The target is glycerol-3-phosphate cytidylyltransferase from Myroides phaeus.

Target sequence: MKVGITFSPFYSLDAQYLAMLQDAKQHCDYLIVGLQTNPAKDHNYTEPATLSLTERFVQLNNCELIDEIIPYITEQDVEDIMRSFYINIRFVHKRYKDAFVAKDYCEAKNIAIEYFSL

Starting binder sequence: NDALELLEEFREKIYEIIDKSGNNSKIVEIVEERFEKMGKRFKRVLKDSGGDEETKKRVKKPAPRFLEFVAELLEEEDERRRRDRDDDRDRRRR

Here is the predicted structure of the unmutated complex.
């Protein structure tokens, strides 16, 4: 079983994002989504989310492409999630190709990295 | 084994949070379904690994965040229900 993962606050799940998830499911059998539950506690976020946590969770739950939703808050949580499961492929937005959390771990463990754009 | 017992304790804590909130909305139903799916995945990972201690430690790490997440979802839904009740009262004149 090939397990894929992507991490985001998911402020929206528009047609472009759904198309990306559909493409991701061509590269894995089981798609995990890490949901950032409180972006305001990540010091990189200065504006409030446009959707509540509940709204973001419900829209993800309604997406049949997503097999599992795992909550996280911090960069350390992302590290912990990546190490807690046997992940085969990670989907990362191209704008973060120079730096994203747990990149070194992915490379050390030969976890495939697929970059996408919306 | 110990990891399966942890998952059962985690399940009990989720139901305690749900019960104390008095919230029986659709959100509760969704949370239960998502937790059961996660539990099946953890059981499979543990079974495939032969239950080694490193895998058990790794499966345990996400659990506290899931409890926090459930509590936050229920708190948001409770606040939304309060707001809806207050709005209904404000609209009613009779």
């Amino acid at each position: 079983m090939k397990v894929g993962i992507t991490f985001s606050p998911f402020y929206s799940l528009d047609a472009q994002y759904l198309a990306m998830l559909q493409d991701a499911k061509q590269h894995c059998d089981y798609l995990i989504v890490g949901l950032q539950t409180n972006p305001a506690k990540d010091h990189n976020y200065t504006e409030p989310a446009t959707l509540s946590l509940t709204e973001r969770f419900v829209q993800l739950n309604n997406c049949e492409l997503i097999d599992e939703i795992i909550p996280y808050i911090t960069e350390q949580d992302v590290e912990d999630i990546m190490r807690s499961f046997y992940i085969n492929i990670r989907f990362v937005h191209k704008r973060y190709k120079d730096a994203f959390v747990a990149k070194d771990y992915c490379e050390a463990k030969n976890i495939a990295i697929e970059y996408f754009s919306l | 084994n110990d990891a399966l017992e942890l998952l059962e304790e985690f399940r009990e804590k989720i139901y305690e949070i749900i019960d104390k909130s008095g919230n029986n909305s659709k959100i509760v139903e969704i949370v239960e379904e998502r937790f059961e799916k996660m539990g099946k995945r953890f059981k499979r990972v543990l079974k495939d690994s032969g239950g080694d201690e490193e895998t058990k430690k790794r499966v345990k790490k996400p659990a506290p965040r899931f409890l926090e997440f459930v509590a936050e979802l229920l708190e948001e839904e409770d606040e939304r229900r309060r707001r809806d009740r207050d709005d209904d009262r404000d609209r009613r004149r009779r």

Every structure and binding outcome here is predicted by computation, not measured.

Problem: Binder R41 forms a salt bridge with target E68, and binder E76 hydrogen-bonds to target L53 and T54. Is R41F/E76N predicted to be deleterious to binding, with the starting design as the reference?

Solution: Yes, deleterious. The model cannot place this mutant reliably. Losing the salt bridge or shortening the hydrogen-bonding side chain could each be responsible.

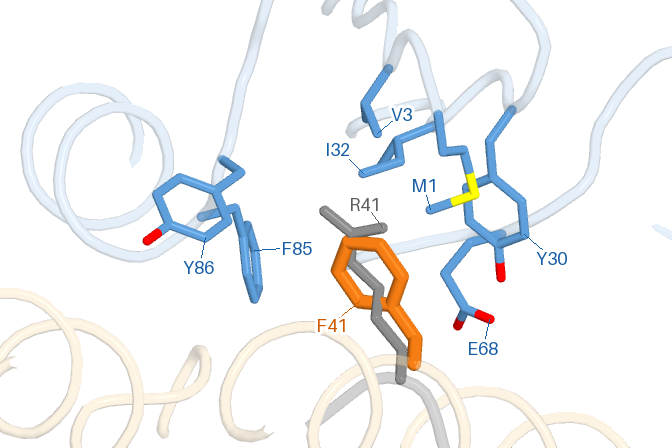
R41F near target Y30, E68 and F85, with the old side chain gray, the new one orange and target residues blue. These views use one predicted model apiece and draw its polar contacts as dashes; a bond that most other predictions lack is treated as absent in the text.

Problem: R34, in binder helix 2, lies against target F57 and I69 and hydrogen-bonds to N61 and the D67 backbone. Should R34F be considered a gain-of-binding variant?

Solution: No, it is predicted to lose binding, and its placement is uncertain. Phenylalanine has no side-chain hydrogen-bond donor, which this partly polar site probably needs.

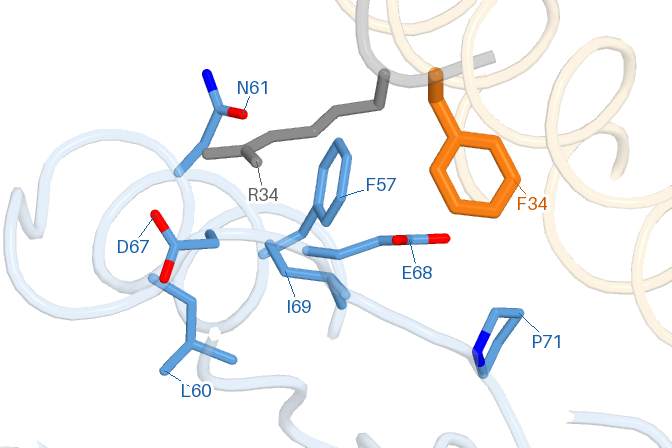
R34F near target F57, N61, D67 and I69.

Problem: In binder helix 3, K61 touches target D80, while F69 nestles among target L35, T37, L53, F57 and P71. Any predicted binding benefit from K61P/F69K?

Solution: None. It is a major liability, with no dependable complex. Proline may distort the helix, and lysine brings charge into a mostly nonpolar pocket.

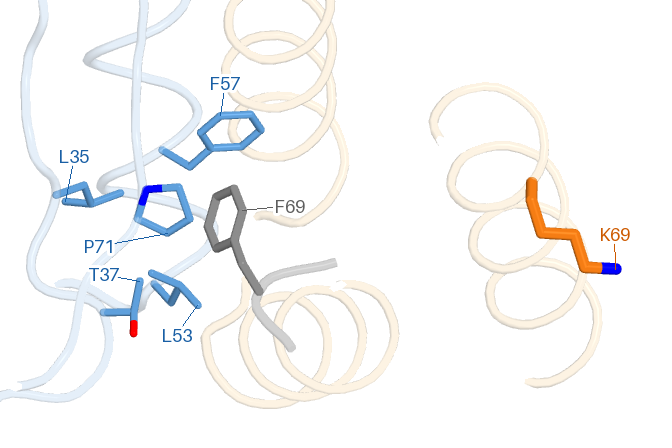
F69K, overlaid on the earlier design's pose, among target L35, L53, F57 and P71.

Problem: Assume F69K alone were introduced, replacing the binder's ring in that pocket. Is binding predicted to drop?

Solution: Yes, and again the binder finds no convincing position. The lysine is enough to do harm, probably by trading aromatic packing for a buried charge. The larger drop in the double mutant suggests that K61P adds damage.

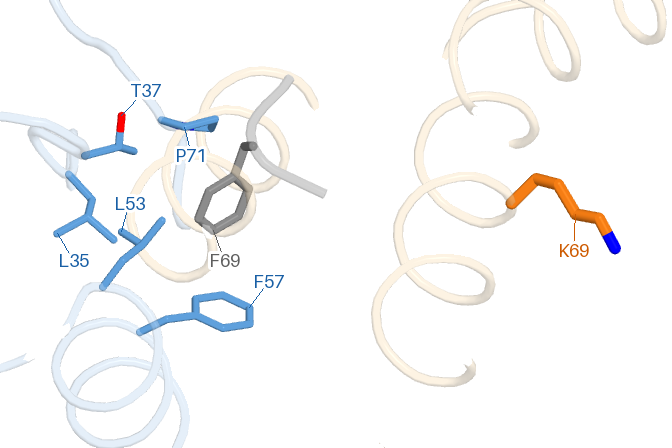
F69K alone, overlaid on the earlier design's pose, near target T37, L53 and F57.

Problem: Binder S49 is a loop residue with no steady contact, P62 rests on target S84, and L73 covers target L53, T54 and F57. If S49T/P62K/L73S went into the binder, would the complex be more or less stable?

Solution: Much less stable, by prediction, with no trustworthy arrangement. Two nonpolar contact residues turn polar together, so their effects cannot be separated here.

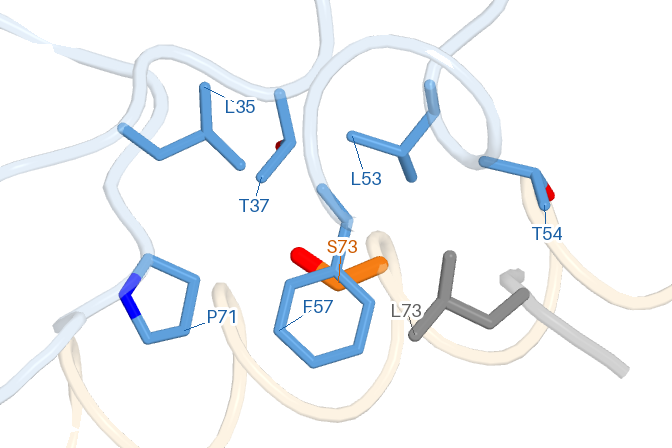
L73S, overlaid on the earlier design's pose, near target L53, T54 and F57.

Problem: Binder R44 grazes target M1, and F69 occupies the pocket beside target F57. Is R44K/F69T predicted to be deleterious?

Solution: Yes, and the docking becomes uncertain. R44K is a conservative, peripheral change, so the likelier cause is threonine being too small and polar to replace the ring.

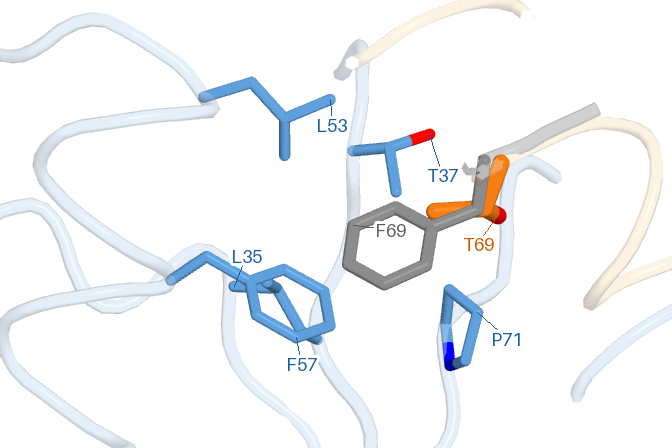
F69T among target L35, L53, F57 and P71.

Problem: I30, in binder helix 2, sits against target F57 and N61. Should I30M be considered a gain-of-binding variant?

Solution: Yes, it is predicted to gain binding and becomes the reference. M30 keeps both contacts and also reaches target V58. Its longer, flexible chain probably covers more of this nonpolar surface.

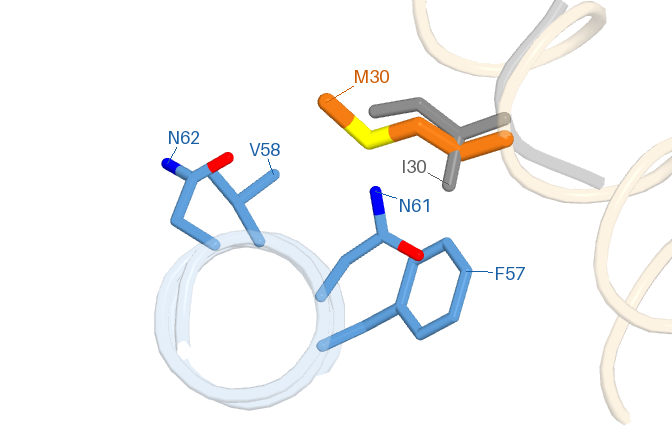
I30M near target F57, V58 and N61.

Problem: Binder V45 touches target Y86, V59 brushes target S84, and L73 lies on the patch around target L53. Any predicted benefit from V45A/V59A/L73K?

Solution: None. It is a severe liability, and no reliable complex emerges. Charge on the nonpolar patch is a plausible cause, though the alanines also remove packing surface.

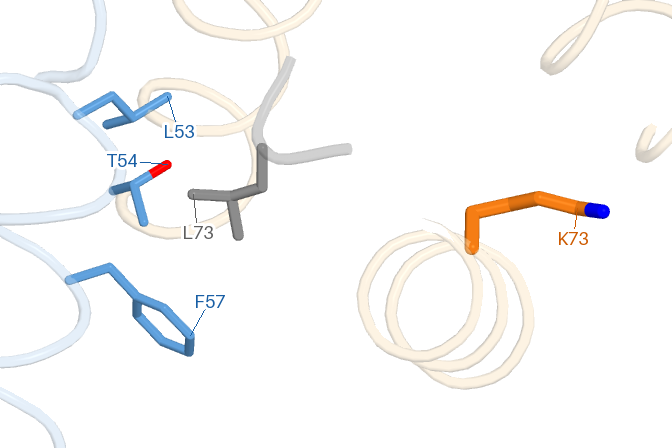
L73K, overlaid on the earlier design's pose, near target L53, T54 and F57.

Problem: Binder D48 has no steady contact, V59 is at the fringe by target S84, and L73 meets target L53, T54 and F57. Assume D48A/V59D/L73F were introduced. Is binding predicted to drop?

Solution: Yes, sharply, leaving the binder's position unresolved. Phenylalanine may be too bulky for the leucine's space, or aspartate may destabilize helix 3.

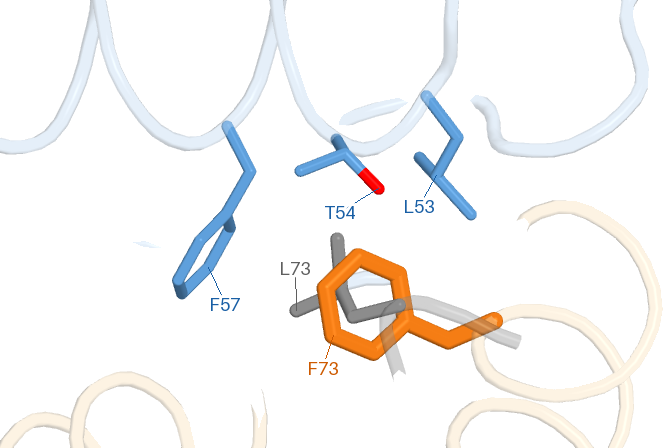
L73F near target L53, T54 and F57.

Problem: Binder P62 now rests on target F85, and binder E68 skims target I73. If P62K/E68I went in, would the complex be more or less stable?

Solution: It is predicted to be far less stable, with no clear binding mode. Both P62K mutants fare badly, suggesting that charge is unwelcome beside target F85, although neither isolates the mutation.

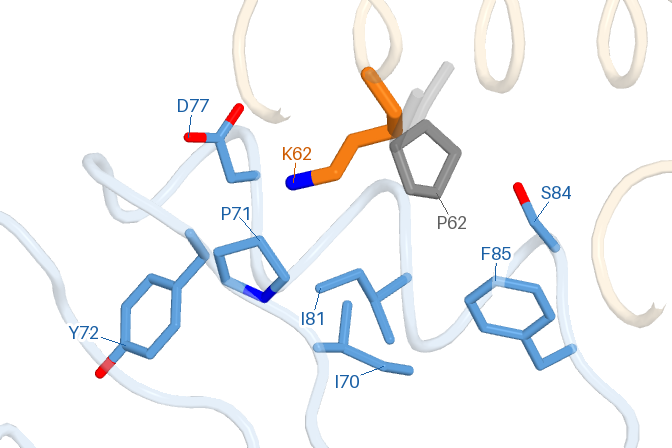
P62K near target I81, S84 and F85.

Problem: Binder L73 spans target L53, T54 and F57. Is L73S on its own predicted to be deleterious?

Solution: Yes, strongly, and the model settles on no complex. Serine probably leaves the nonpolar patch uncovered. This mutation could by itself account for the loss with S49T/P62K/L73S.

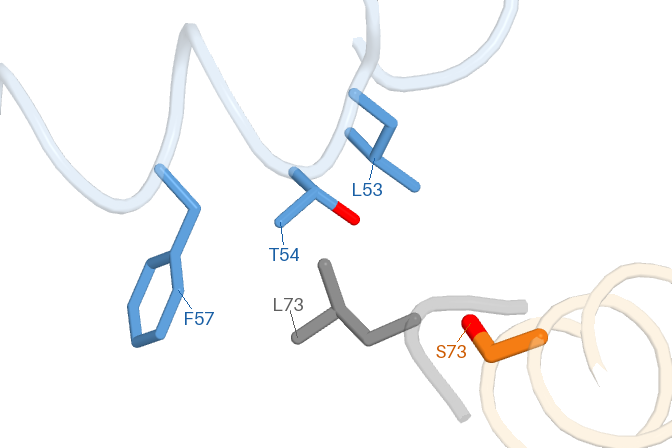
L73S alone, overlaid on the earlier design's pose, beside target L53, T54 and F57.

Problem: Binder F69 fills the pocket lined by target L35, L53, F57 and P71. Should F69I be considered a gain-of-binding variant?

Solution: No, it loses much of its predicted binding and has no dependable placement. Isoleucine is hydrophobic, yet it joins lysine and threonine as a poor substitute, so the ring's size and flat shape probably matter.

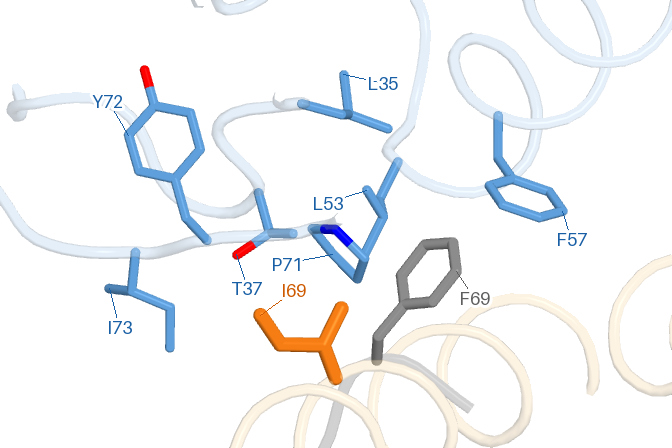
F69I among target L35, T37, L53, F57 and P71.

Problem: P62 lies within binder helix 3, against target F85. Any binding benefit from P62I?

Solution: Yes, a predicted benefit, and this mutant is the new reference. I62 contacts target D80 and I81. Binder M38 gains target I70, while binder R58 gives up its hydrogen bonds to target R83 and S84. Isoleucine probably suits this nonpolar spot, and it restores the backbone hydrogen-bond donor that proline lacks.

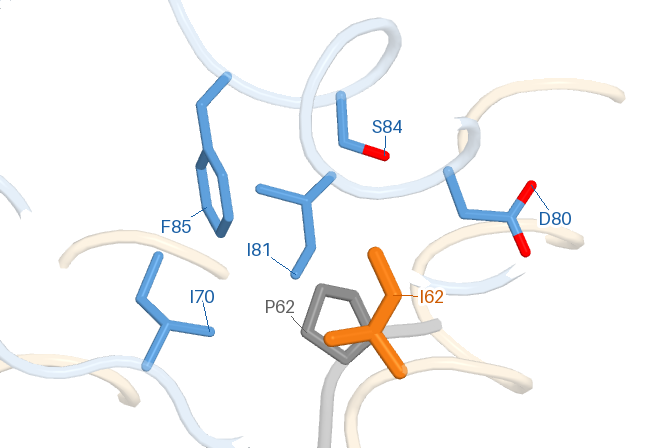
P62I near target D80, I81 and F85.

Problem: E72, in binder helix 3, leans on target L53. Assume E72P were introduced. Is binding predicted to drop?

Solution: No, it is predicted to stay about level, so the reference is unchanged. P72 makes no steady contact and binder L73 loses target L53, while binder R65 gains target P71. The glutamate seems dispensable, but the contacts do not explain why a helical proline is tolerated.

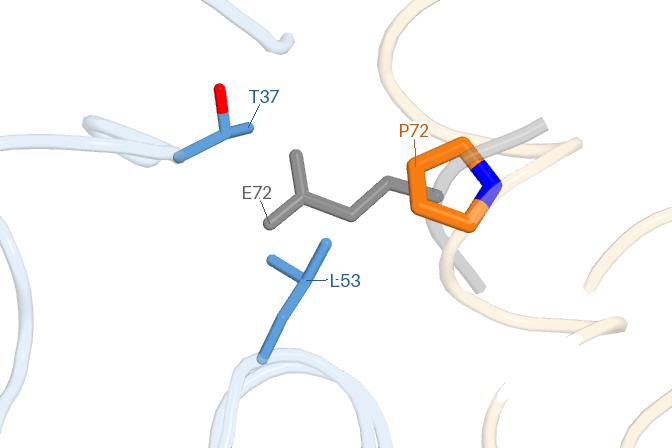
E72P near target T37 and L53.

Problem: Binder M38 touches target E68 and I70, R41 pairs with target E68 and touches F85, and S49 has no steady partner. If M38T/R41L/S49E went in, would the complex be more or less stable?

Solution: More stable, as modelled, and all three mutations enter the reference. T38 hydrogen-bonds to target E68, L41 settles against target Y30, I32, E68 and I70, and E49 only grazes target Y86. The salt bridge is evidently not essential. A new hydrogen bond and nonpolar packing may compensate, though no single mutation can be credited.

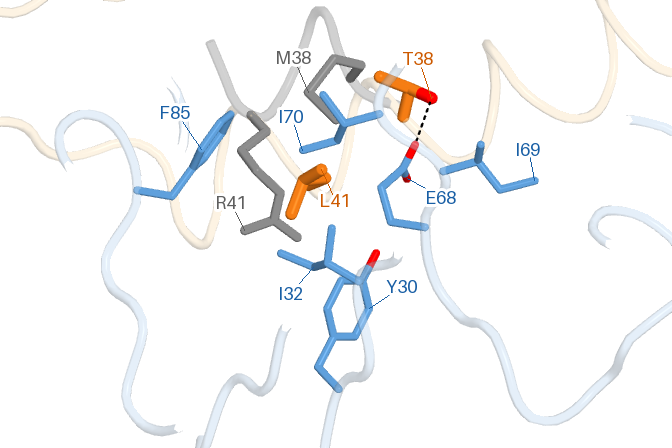
R41L and M38T near target Y30, I32, E68 and I70.

Problem: Binder E76 hydrogen-bonds to the backbone of target L53 and T54 and to the T54 side chain. Is E76Q predicted to be deleterious?

Solution: Yes. Q76 keeps the bonds to T54 but loses L53, and distant binder loop contacts with target R83 and Y86 disappear. Target L53 and T54 begin a helix, whose exposed backbone NH groups probably prefer a negative carboxylate to an amide. That also fits the earlier mutant carrying E76N.

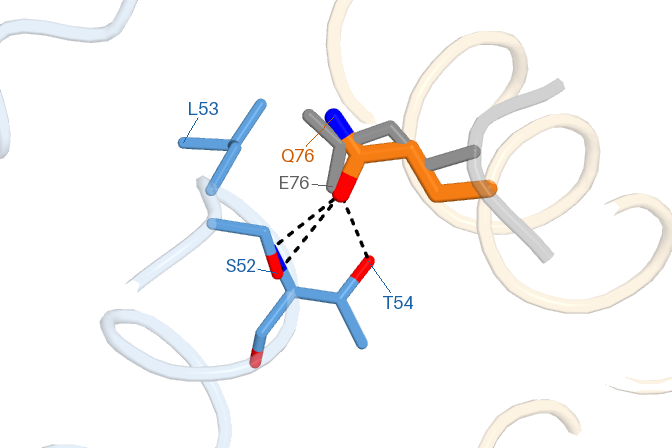
E76Q near target S52, L53 and T54.

Problem: Binder R34 hydrogen-bonds to target N61 and the D67 backbone, and binder D48 now bonds to target Y86. Should R34Q/D48G be considered a gain-of-binding variant?

Solution: Yes, it gains predicted binding and takes over as the reference. Q34 keeps the N61 bond, adds one to the target I69 backbone and lies against F57. Binder K37 takes up the D67 bond, G48 only brushes Y86, and L41 loses target Y30, I32 and I70. Glutamine supplies hydrogen bonds that phenylalanine cannot, but loop flexibility from glycine may also contribute.

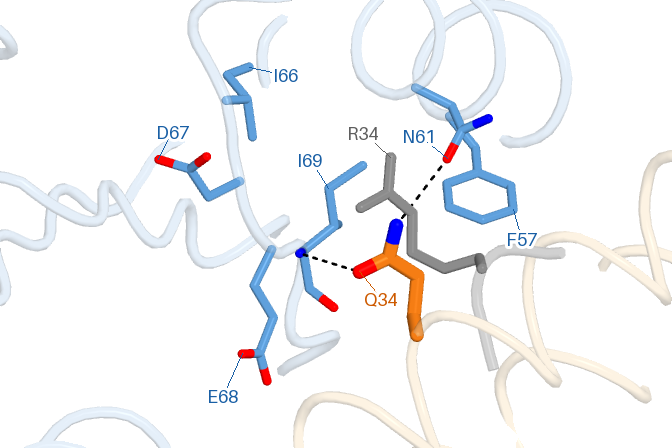
R34Q near target F57, N61, D67 and I69.

Problem: Binder E33 has no steady contact, and V45 rests on target F85 and Y86. Any predicted benefit from E33K/V45F?

Solution: None. It is a serious liability. F45 spreads across target M1, V3, Y30 and F85, and K33 has no steady partner, but binder Q34 loses its bond to target N61. The ring may shift helix 2, or the charge reversal may unsettle it. Extra contacts do not guarantee a better fit.

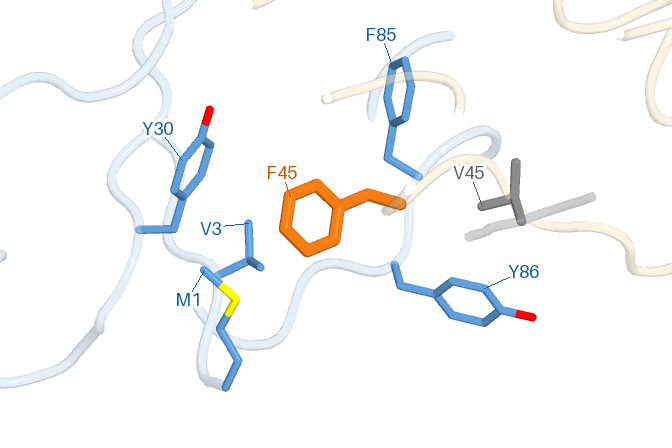
V45F, with the old binder overlaid on the new pose, near target M1, V3, Y30 and F85.

Problem: Binder K37 bonds to the target D67 backbone and touches target E68, while I62 sits on target I81 and F85. Assume K37Y/I62Y were introduced. Is binding predicted to drop?

Solution: Yes, steeply, so the reference stays. Y37 loses the D67 bond. Y62 keeps its neighbors and bonds to the target P71 backbone, but binder V31, V45 and R65 each lose a contact. Crowding at position 62 and the loss of lysine's charge beside acidic residues are both plausible causes.

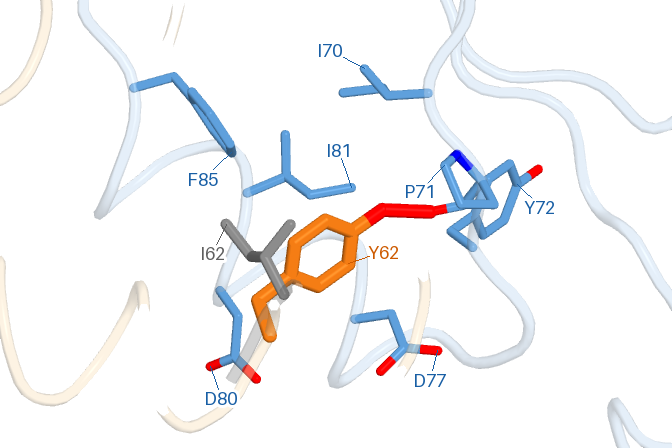
I62Y near target P71, I81 and F85.

The best design overall carries I30M/R34Q/M38T/R41L/D48G/S49E/P62I. It is predicted to bind far better than the start, with a confidently modelled interface.

Final sequence: NDALELLEEFREKIYEIIDKSGNNSKIVEMVEEQFEKTGKLFKRVLKGEGGDEETKKRVKKIAPRFLEFVAELLEEEDERRRRDRDDDRDRRRR

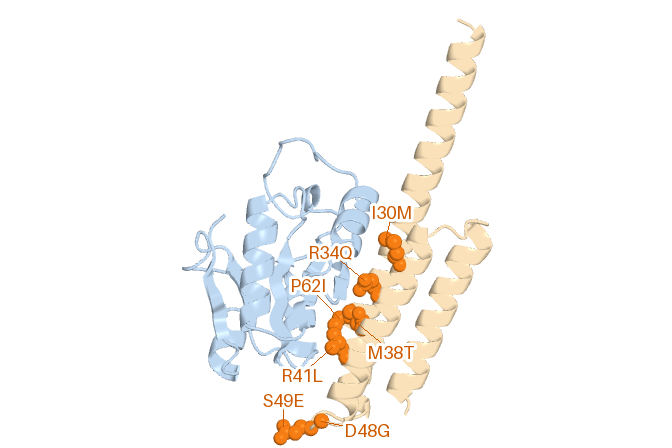
The whole final complex, with the target pale blue, the binder pale orange and side chains that differ from the start as orange spheres.

The predictions favor a binder whose helices 2 and 3 closely cover the target surface around L53, F57, P71 and F85. In helix 3, they favor phenylalanine at 69, leucine at 73, a moderately sized nonpolar residue such as isoleucine at 62, and glutamate at 76 to cap the target helix. Position 72 is more forgiving.

In helix 2, they favor methionine at 30 and a hydrogen-bonding residue at 34 facing target N61. Q34, T38 and L41 suit the region around target E68 and I69, though each is supported only in combination with other mutations.

The predictions most clearly disfavor replacing binder F69, shrinking L73 to serine, removing the charge at 76 and putting phenylalanine at 34. With less certainty, they also disfavor lysine at 62 or 73 and new aromatic rings at 37, 41, 45, 62 or 73.